Reading a nanobody interface on the sulfur carrier protein ThiS

The site on this target poses a mixed chemical problem. Greasy strand residues lie beside acidic ones, with a basic residue, a histidine and exposed loop backbone close by. A binder has to cover the nonpolar surface, answer the charges, and leave few polar groups buried without a partner. The target is ThiS, a small bacterial protein that carries sulfur for thiamin synthesis. The binder is a nanobody, a single antibody domain that here makes its contacts through two loops, CDR2 and CDR3.

Target sequence, ThiS: MSETLHVQLNGETRRLEPGATITALLEAERLAERRVAVEVNGEIVPRGRHAEHALRDGDKIEIVHALGGG

Starting nanobody sequence: QVQLQESGGGSVQPGGSLTLSCAASGYTSSIVAMGWFRQAPGKENEGVAAILIRFDMITYADSVKGRFTISRDNAKDTVYLRMNSLKPEDTAIYYCASMTRPRYGANAYDYWGQGTQVTVSS

Predicted starting complex, target first:
């Protein structure tokens, strides 16, 4: 039985499925086609690494969208 | 807590160049991103260029790529927008904005300057 992950997304608790990647998180947040910066536990994860980066329980994630609508 | 002042706007002929400046003051240590936005008459506000300071990332709108360059002077809390090959379509009020918390979605930028007019016409 897989355990749900509990992470901090921009300072708020978020539940994720086991095995969720940064790409999966971005899709769930409707940011998949957006130019975003992602930091996990204080370390920047480059866009080319999002699909392979598996998130862990307790991760602290920050997402920034530089040119979103005003 | 953060105040932004734009300068450098004006009128130019098509094909000309201008450089806009935005000086930040106040609690500038909280700034995580700075960007340029513009609003043409009768149009929605649109993002032009931004620097995500902590992420060392620069982003441009597709309509300005290759013509505009955003840069930052780390020592002075100032960002610049160098605009080359200007077109009449670039005519707008240009606003500087700052983001003081990592955010996405609407209203991610929380402090705004008063705007500076750029006019490109024959």
């Amino acid at each position: 039985m897989s355990e749900t992950l509990h992470v901090q997304l921009n300072g708020e608790t978020r539940r994720l499925e086991p095995g969720a990647t940064i790409t999966a998180l971005l899709e769930a947040e409707r940011l998949a086609e957006r130019r975003v910066a992602v930091e996990v536990n204080g370390e920047i994860v480059p866009r080319g690494r999002h699909a392979e980066h598996a998130l862990r329980d307790g991760d602290k994630i920050e997402i920034v969208h530089a040119l979103g609508g005003g | 807590q953060v105040q932004l002042q734009e300068s450098g706007g004006g009128s130019v002929q098509p094909g000309g160049s201008l450089t806009l400046s935005c000086a930040a003051s106040g609690y500038t240590s909280s700034i995580v991103a700075m960007g340029w936005f513009r609003q043409a008459p009768g149009k929605e506000n649109e993002g032009v260029a931004a620097i995500l300071i902590r992420f060392d990332m620069i982003t441009y709108a597709d309509s300005v790529k290759g013509r505009f360059t955003i840069s930052r002077d780390n020592a002075k809390d100032t960002v610049y927008l160098r605009m080359n090959s200007l077109k009449p379509e670039d005519t707008a009020i240009y606003y500087c904005a700052s983001m003081t918390r990592p955010r996405y979605g609407a209203n991610a930028y929380d402090y705004w300057g008063q705007g500076t007019q750029v006019t490109v016409s024959s």

Residues are numbered sequentially along each chain, not by an antibody scheme. On the target, A37, I44, I63, V64, A66 and L67 offer nonpolar surface, E29, E39 and E62 are acidic, and R35 is basic. On the binder, positions 50 to 59 belong to CDR2 and positions 99 to 109 to CDR3. The structures and the outcomes below all come from computation, and no experiment has tested any of them. Each trial is compared with the working design, the best version so far.

Trial 1 makes T59->I in CDR2. T59 sits against the target's R35 and L67. Predicted binding is essentially unchanged, and the working design keeps T59. I59 still meets L67 but no longer R35. The likely reason for the even result is that a greasier side chain suits L67 while offering nothing polar to R35.

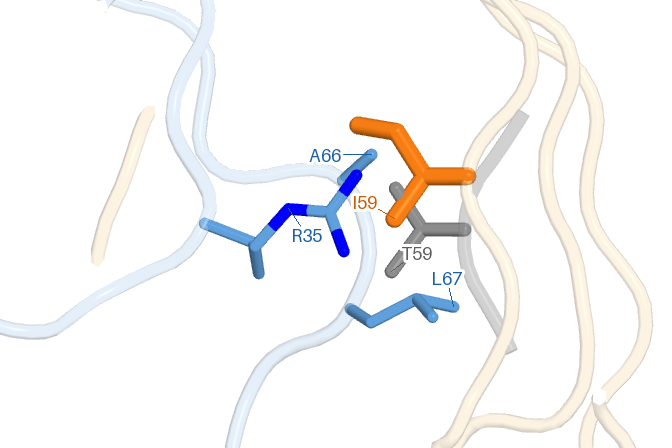
T59->I in close-up, with the old side chain in gray, the new one in orange, and the target's R35, A66 and L67 in blue. The close-ups each come from a single predicted structure, whose polar contacts are dashed; some don't hold up in repeat predictions, and the text doesn't count them.

Trial 2 combines L52->P + M57->W + Y104->R + A106->P. In CDR2, L52 covers V64 and A66, and M57 covers R35, V36 and A37. In CDR3, Y104 lies against N10, L31, I63 and H65 and hydrogen-bonds to E29, while A106 has no lasting contact. The group is a poorer predicted binder and is dropped. The model gives no reliable placement for it, so new contacts cannot be read. Losing the aromatic ring at 104 may contribute, but the four changes cannot be separated.

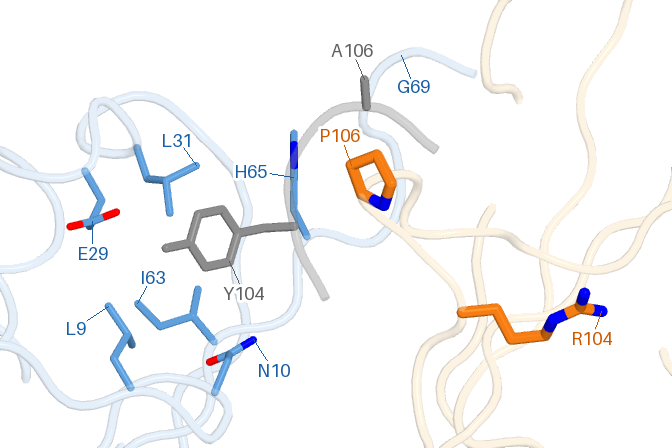
Y104->R and A106->P laid onto the earlier design's pose, near the target's N10, E29, L31, I63 and H65.

Trial 3 combines P102->V + Y104->H + A106->L + N107->E, all in CDR3. P102 touches E62 and V64, and its backbone hydrogen-bonds to N10. Y104 makes the contacts just described, and A106 and N107 make none that last. The group ranks lower in the predictions, so the working design stands. Its pose is too uncertain to interpret. One possible factor is that histidine is smaller than tyrosine and covers less nonpolar surface.

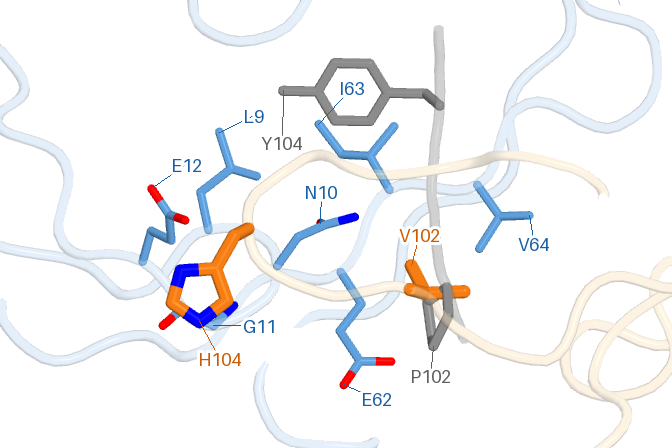
P102->V and Y104->H laid onto the earlier design's pose, near the target's N10, E62, I63 and V64.

Trial 4 combines R54->F + F55->V + T59->L in CDR2 with G105->L in CDR3. R54 forms a salt bridge, a pairing of opposite charges, with E39. F55 covers A37, E39, I44 and V64, T59 meets R35 and L67, and G105 only grazes G69. The combination is predicted to weaken binding, and none of it is kept. The new arrangement is not modelled with confidence. Phenylalanine cannot pair with the charge on E39, which is a plausible part of the loss.

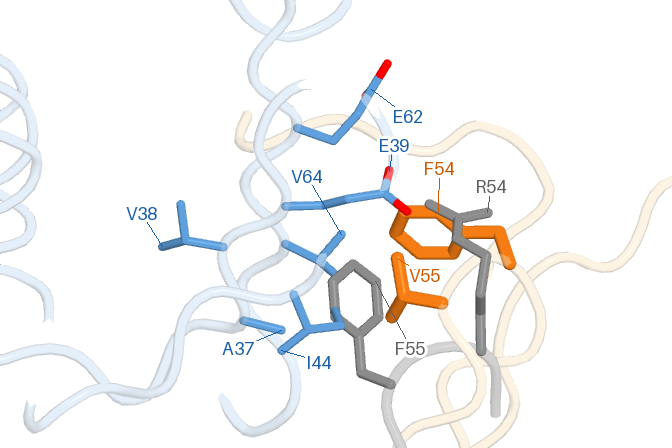
R54->F and F55->V beside the target's A37, E39, I44, E62 and V64.

Trial 5 combines R54->E + F55->T + T59->L in CDR2 with Y109->L in CDR3. The first three residues hold the contacts given in trial 4. Y109 rests on A66, and its side chain hydrogen-bonds to that residue's backbone. Predicted binding is reduced, and the original residues remain. Again no dependable pose emerges. Glutamate at 54 would place a negative charge near the negative E39, a likely penalty, though its share of the result is unknown.

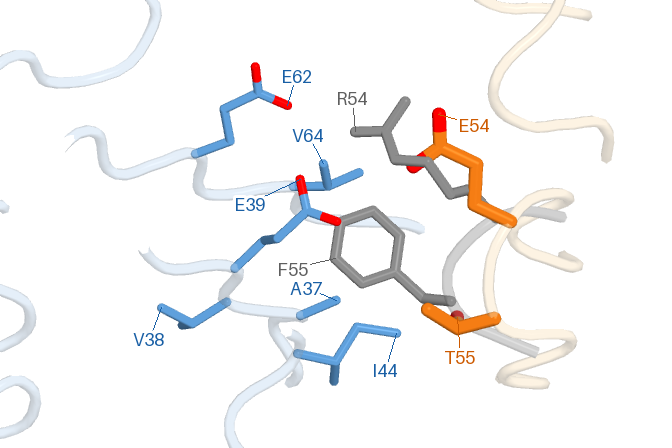
R54->E and F55->T laid onto the earlier design's pose, near the target's A37, E39, I44, E62 and V64.

Trial 6 makes R54->K alone, at the CDR2 position that pairs with E39. The substitution is predicted to be tolerated, with no real gain or loss, and R54 stays. K54 keeps the salt bridge with E39 and adds one with E62, while Y104 loses its contact with N10. Both side chains are positively charged, which probably explains why one can stand in for the other.

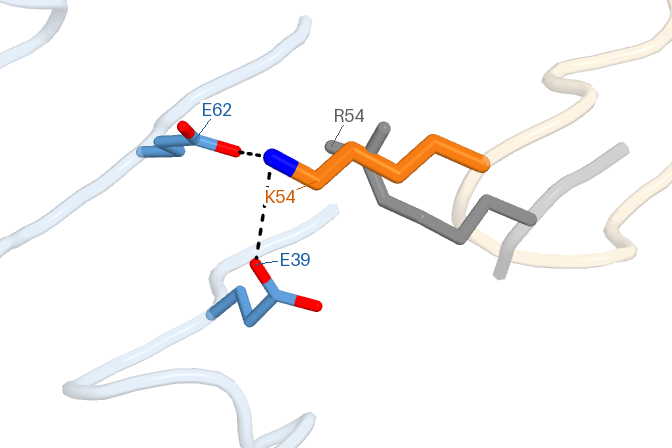
R54->K beside the target's acidic E39 and E62.

Trial 7 combines L52->F in CDR2 with R103->A + Y104->G + A106->P in CDR3. L52 covers V64 and A66. R103 pairs with H65 backbone to backbone, Y104 spans N10, E29, L31, I63 and H65, and A106 is idle. This group is a poorer predicted binder and is set aside. Its contacts cannot be assigned with confidence. Glycine at 104 has no side chain to replace what tyrosine covers, which may account for some of the drop.

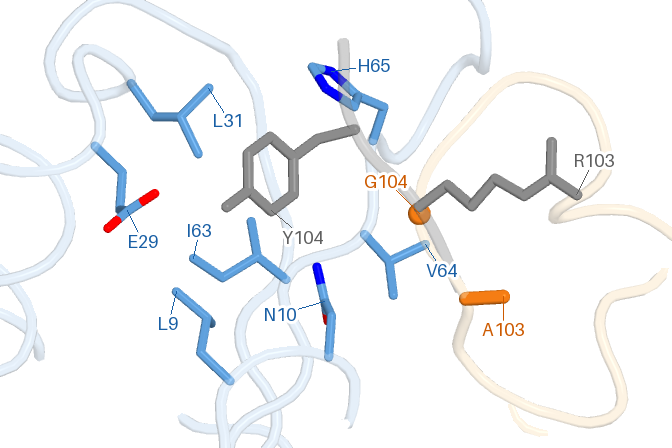
R103->A and Y104->G near the target's N10, E29, L31, I63 and H65.

Trial 8 makes P102->D alone in CDR3, where P102 touches E62 and V64 and its backbone hydrogen-bonds to N10. The substitution is predicted to be damaging, and P102 stays. No trustworthy pose is available for D102. A negative side chain close to the negative E62 is the simplest explanation.

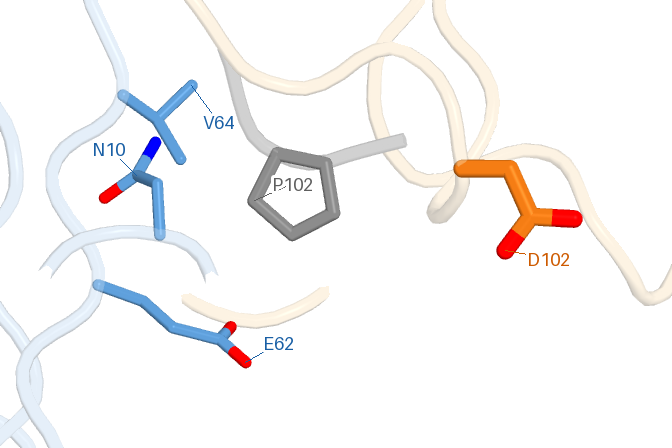
P102->D laid onto the earlier design's pose, near the target's N10, E62 and V64.

Trial 9 makes L52->I alone in CDR2, where L52 covers V64 and A66. The substitution is predicted to strengthen binding, so I52 is carried into the working design. I52 keeps both contacts and adds A37. Around it, F55 gains V38 but loses V64, and Y104 loses N10. Isoleucine is as nonpolar as leucine but shaped differently, and the added contact with A37 suggests a better fit.

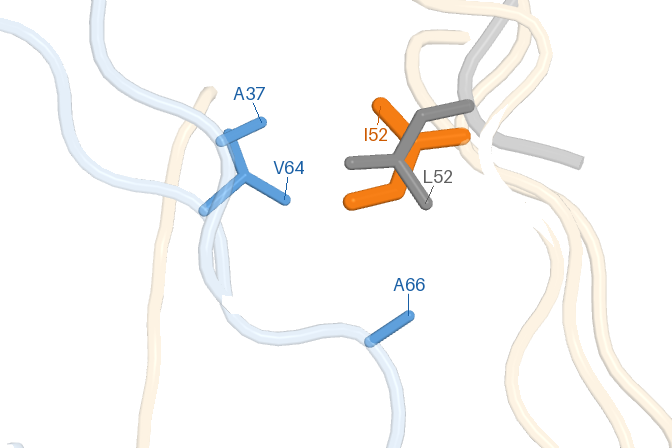
L52->I beside the target's A37, V64 and A66.

Trial 10 repeats T59->I, now with I52 in place. In this working design T59 touches only L67. This time the substitution ranks lower in the predictions, and T59 is retained. I59 still meets L67, but the neighbouring I58 loses a hydrogen bond from its backbone to R35. That lost bond may explain the drop, and it shows that a substitution's effect can depend on its background.

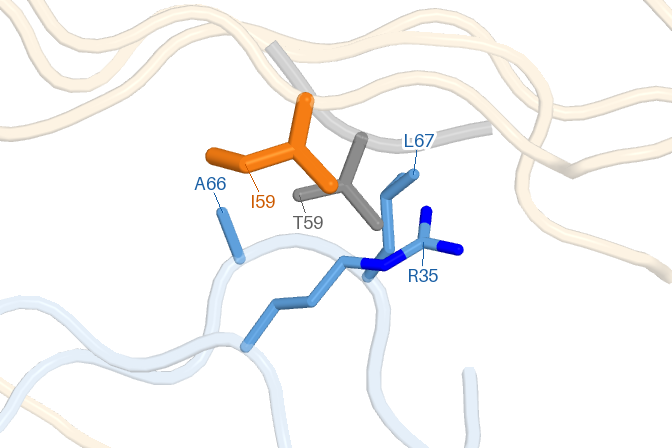
T59->I in the I52 background, with the target's R35, A66 and L67.

Trial 11 combines M57->V + I58->L in CDR2 with R103->S + Y104->L in CDR3. M57 covers R35, V36 and A37, and the backbone of I58 hydrogen-bonds to R35. R103 pairs with the backbone of H65, and Y104 hydrogen-bonds to E29 while covering E29, L31, I63 and H65. The group is a much poorer predicted binder and is rejected. Its pose is unreliable. Leucine at 104 is greasy but cannot hydrogen-bond to E29, one probable cost among four changes.

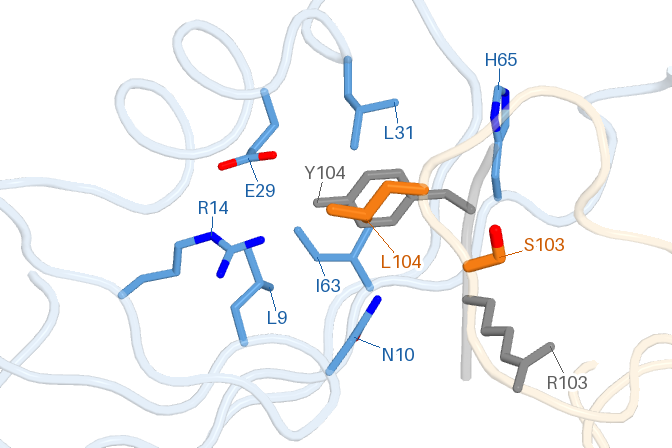
R103->S and Y104->L near the target's E29, L31, I63 and H65.

Trial 12 returns to P102->D, now beside I52. P102 here touches only E62. Predicted binding falls sharply, and the proline remains. The model again finds no dependable placement for D102. As before, repulsion between two negative charges is the likely problem.

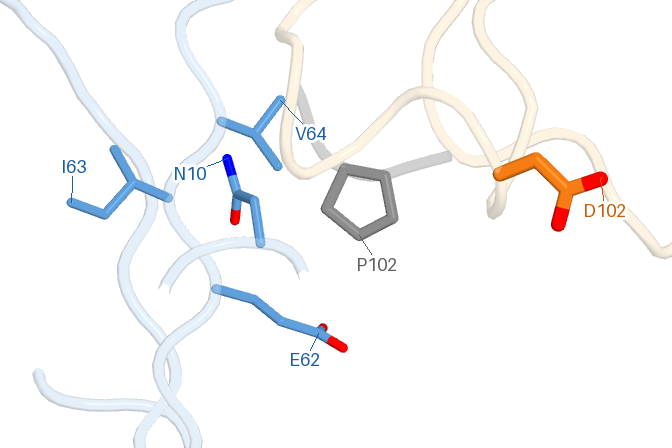
P102->D in the I52 background, laid onto the earlier design's pose, near the target's N10, E62, I63 and V64.

Trial 13 makes R103->G alone in CDR3. R103 meets the target only through its backbone, which pairs with that of H65. The result is a better predicted binder, and G103 joins I52 in the working design. G103 keeps the pairing, G105 gains a backbone bond of its own to H65, and P102 regains V64. The arginine side chain made no listed contact, so removing its bulk and charge probably costs little and may let the loop settle closer.

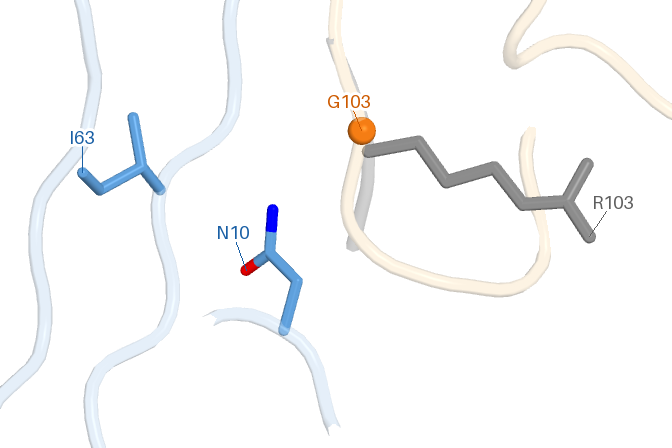
R103->G near the target's N10 and I63.

Trial 14 combines I52->V + R54->K + F55->A in CDR2 with A106->E in CDR3. I52 covers A37, V64 and A66, R54 pairs with E39, F55 covers A37, V38, E39 and I44, and A106 just reaches G68. The group is predicted to be advantageous, and all four substitutions are carried forward. V52 keeps A37 and V64, A55 keeps only I44, and E106 adds nothing clear. K54 holds its salt bridge with E39, touches I44, and hydrogen-bonds through its side chain to the backbone of G42. P102 loses V64. The richer lysine contacts may help, but no single change can be credited.

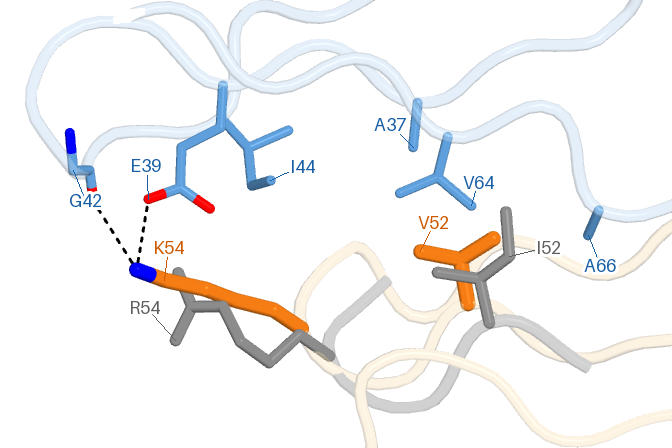
I52->V and R54->K beside the target's A37, E39, G42, I44, V64 and A66.

Trial 15 makes Y104->V alone in CDR3. Y104 hydrogen-bonds to E29 and covers E29, L31, I63 and H65. Predicted binding is reduced, and Y104 stays. V104 reaches only L31 and H65. Valine is smaller and has no polar group, so it probably gives up both surface coverage and the bond to E29.

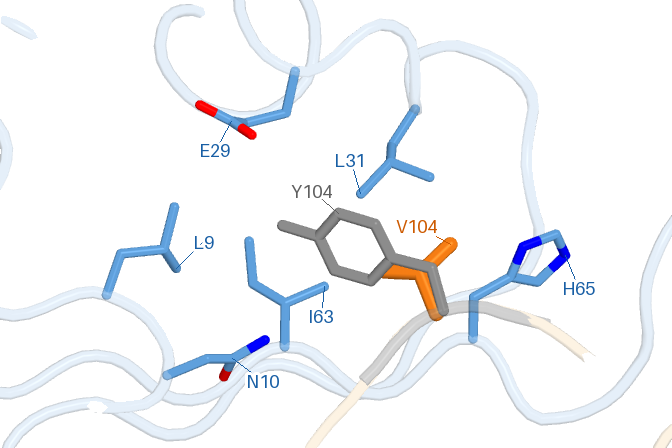
Y104->V near the target's E29, L31, I63 and H65.

Trial 16 makes M57->L alone in CDR2, where M57 covers R35, V36 and A37. The two versions are predicted to bind about equally well, and M57 is kept. L57 touches the same three residues, as expected from two nonpolar side chains of similar size.

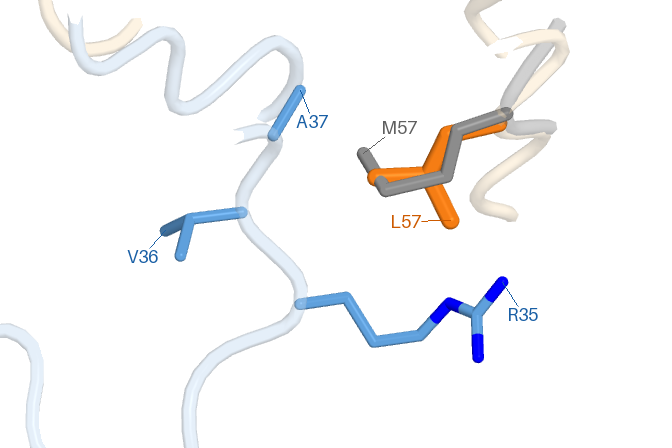
M57->L beside the target's R35, V36 and A37.

Trial 17 combines T59->I in CDR2 with G103->R + Y104->F + G105->Q in CDR3. T59 now hydrogen-bonds to R35 and also touches L67. G103 and G105 both pair with the backbone of H65, and Y104 binds E29 as before. The group is predicted to weaken binding greatly, and none of it is adopted. I59 and R103 keep much of their contact, and F104 covers L9, N10, E29, L31 and I63, with P102 bonding to N10 through its backbone. But F104 cannot hydrogen-bond to E29, and Q105 touches nothing steadily. Those lost polar links may outweigh the added coverage.

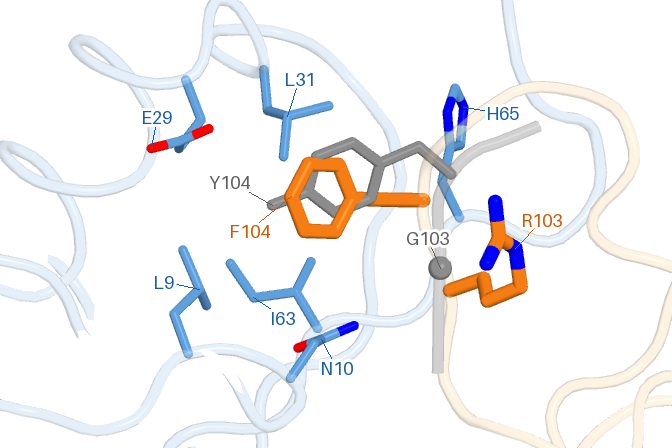
G103->R and Y104->F near the target's L9, N10, E29, L31, I63 and H65.

Trial 18 makes Y109->S alone in CDR3. Y109 rests on A66 and hydrogen-bonds to its backbone. The substitution is predicted to be severely damaging, and Y109 stays. S109 makes no steady contact, although M99 now reaches A66 and G103 pairs with the backbone of I63. Serine is probably too small to replace the tyrosine.

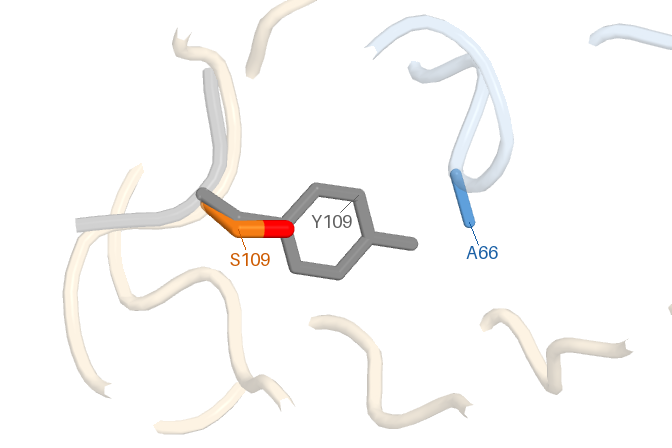
Y109->S beside the target's A66.

Trial 19 makes Y104->S alone, at the CDR3 position that bonds to E29 and covers L31, I63 and H65. It is a poorer predicted binder, and Y104 remains. S104 hydrogen-bonds to H65 but loses the other contacts. A small polar side chain seems unable to make up for the lost aromatic surface.

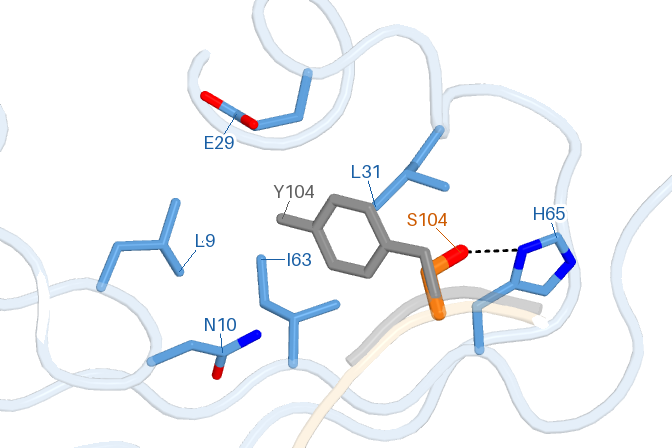
Y104->S near the target's E29, L31, I63 and H65.

The best design is therefore the one set by trial 14. It differs from the start by L52->V + R54->K + F55->A + R103->G + A106->E. It is a far better predicted binder than the starting nanobody, and its interface is modelled with confidence.

Best nanobody sequence: QVQLQESGGGSVQPGGSLTLSCAASGYTSSIVAMGWFRQAPGKENEGVAAIVIKADMITYADSVKGRFTISRDNAKDTVYLRMNSLKPEDTAIYYCASMTRPGYGENAYDYWGQGTQVTVSS

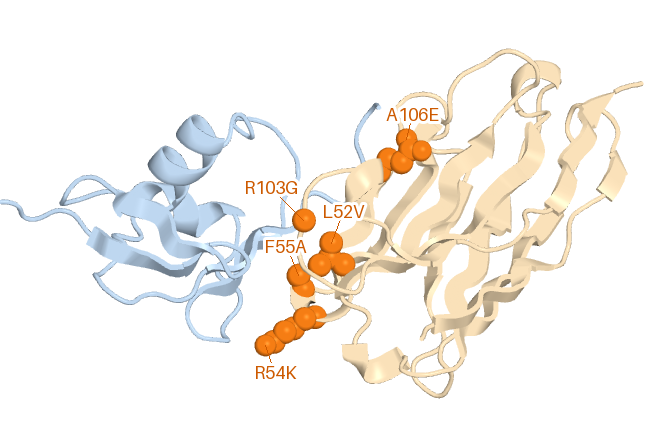
The whole complex of the best design, with the target in pale blue, the binder in pale orange, and the side chains that differ from the start as orange spheres.

For this target, the predictions favor a CDR3 built around two tyrosines. Y104 combines a ring over L31, I63 and H65 with a hydrogen bond to E29. Valine and serine each do worse there alone, and every group that replaces it also loses. Y109 holds A66, and serine in its place is heavily penalized. Position 102 should stay free of negative charge, since aspartate fails in two backgrounds near E62. Position 103 works through its backbone, and glycine is favored over arginine. G105 also pairs through its backbone, and it was replaced only within losing groups.

In CDR2, position 52 wants a medium-sized aliphatic side chain. Isoleucine beats leucine directly, while valine is supported only as part of a winning group. Position 54 wants a positive charge facing E39. Lysine matches arginine when tested alone, and phenylalanine and glutamate appear only in groups that lose. Position 57 accepts methionine or leucine over R35, V36 and A37. Threonine is the safer choice at 59, because isoleucine is neutral in one background and harmful in another. Alanine at 55 and glutamate at 106 came in together with other changes, so their own value remains open. What to avoid, on this evidence, is acid near E39 or E62, and small or purely greasy replacements for the CDR3 tyrosines.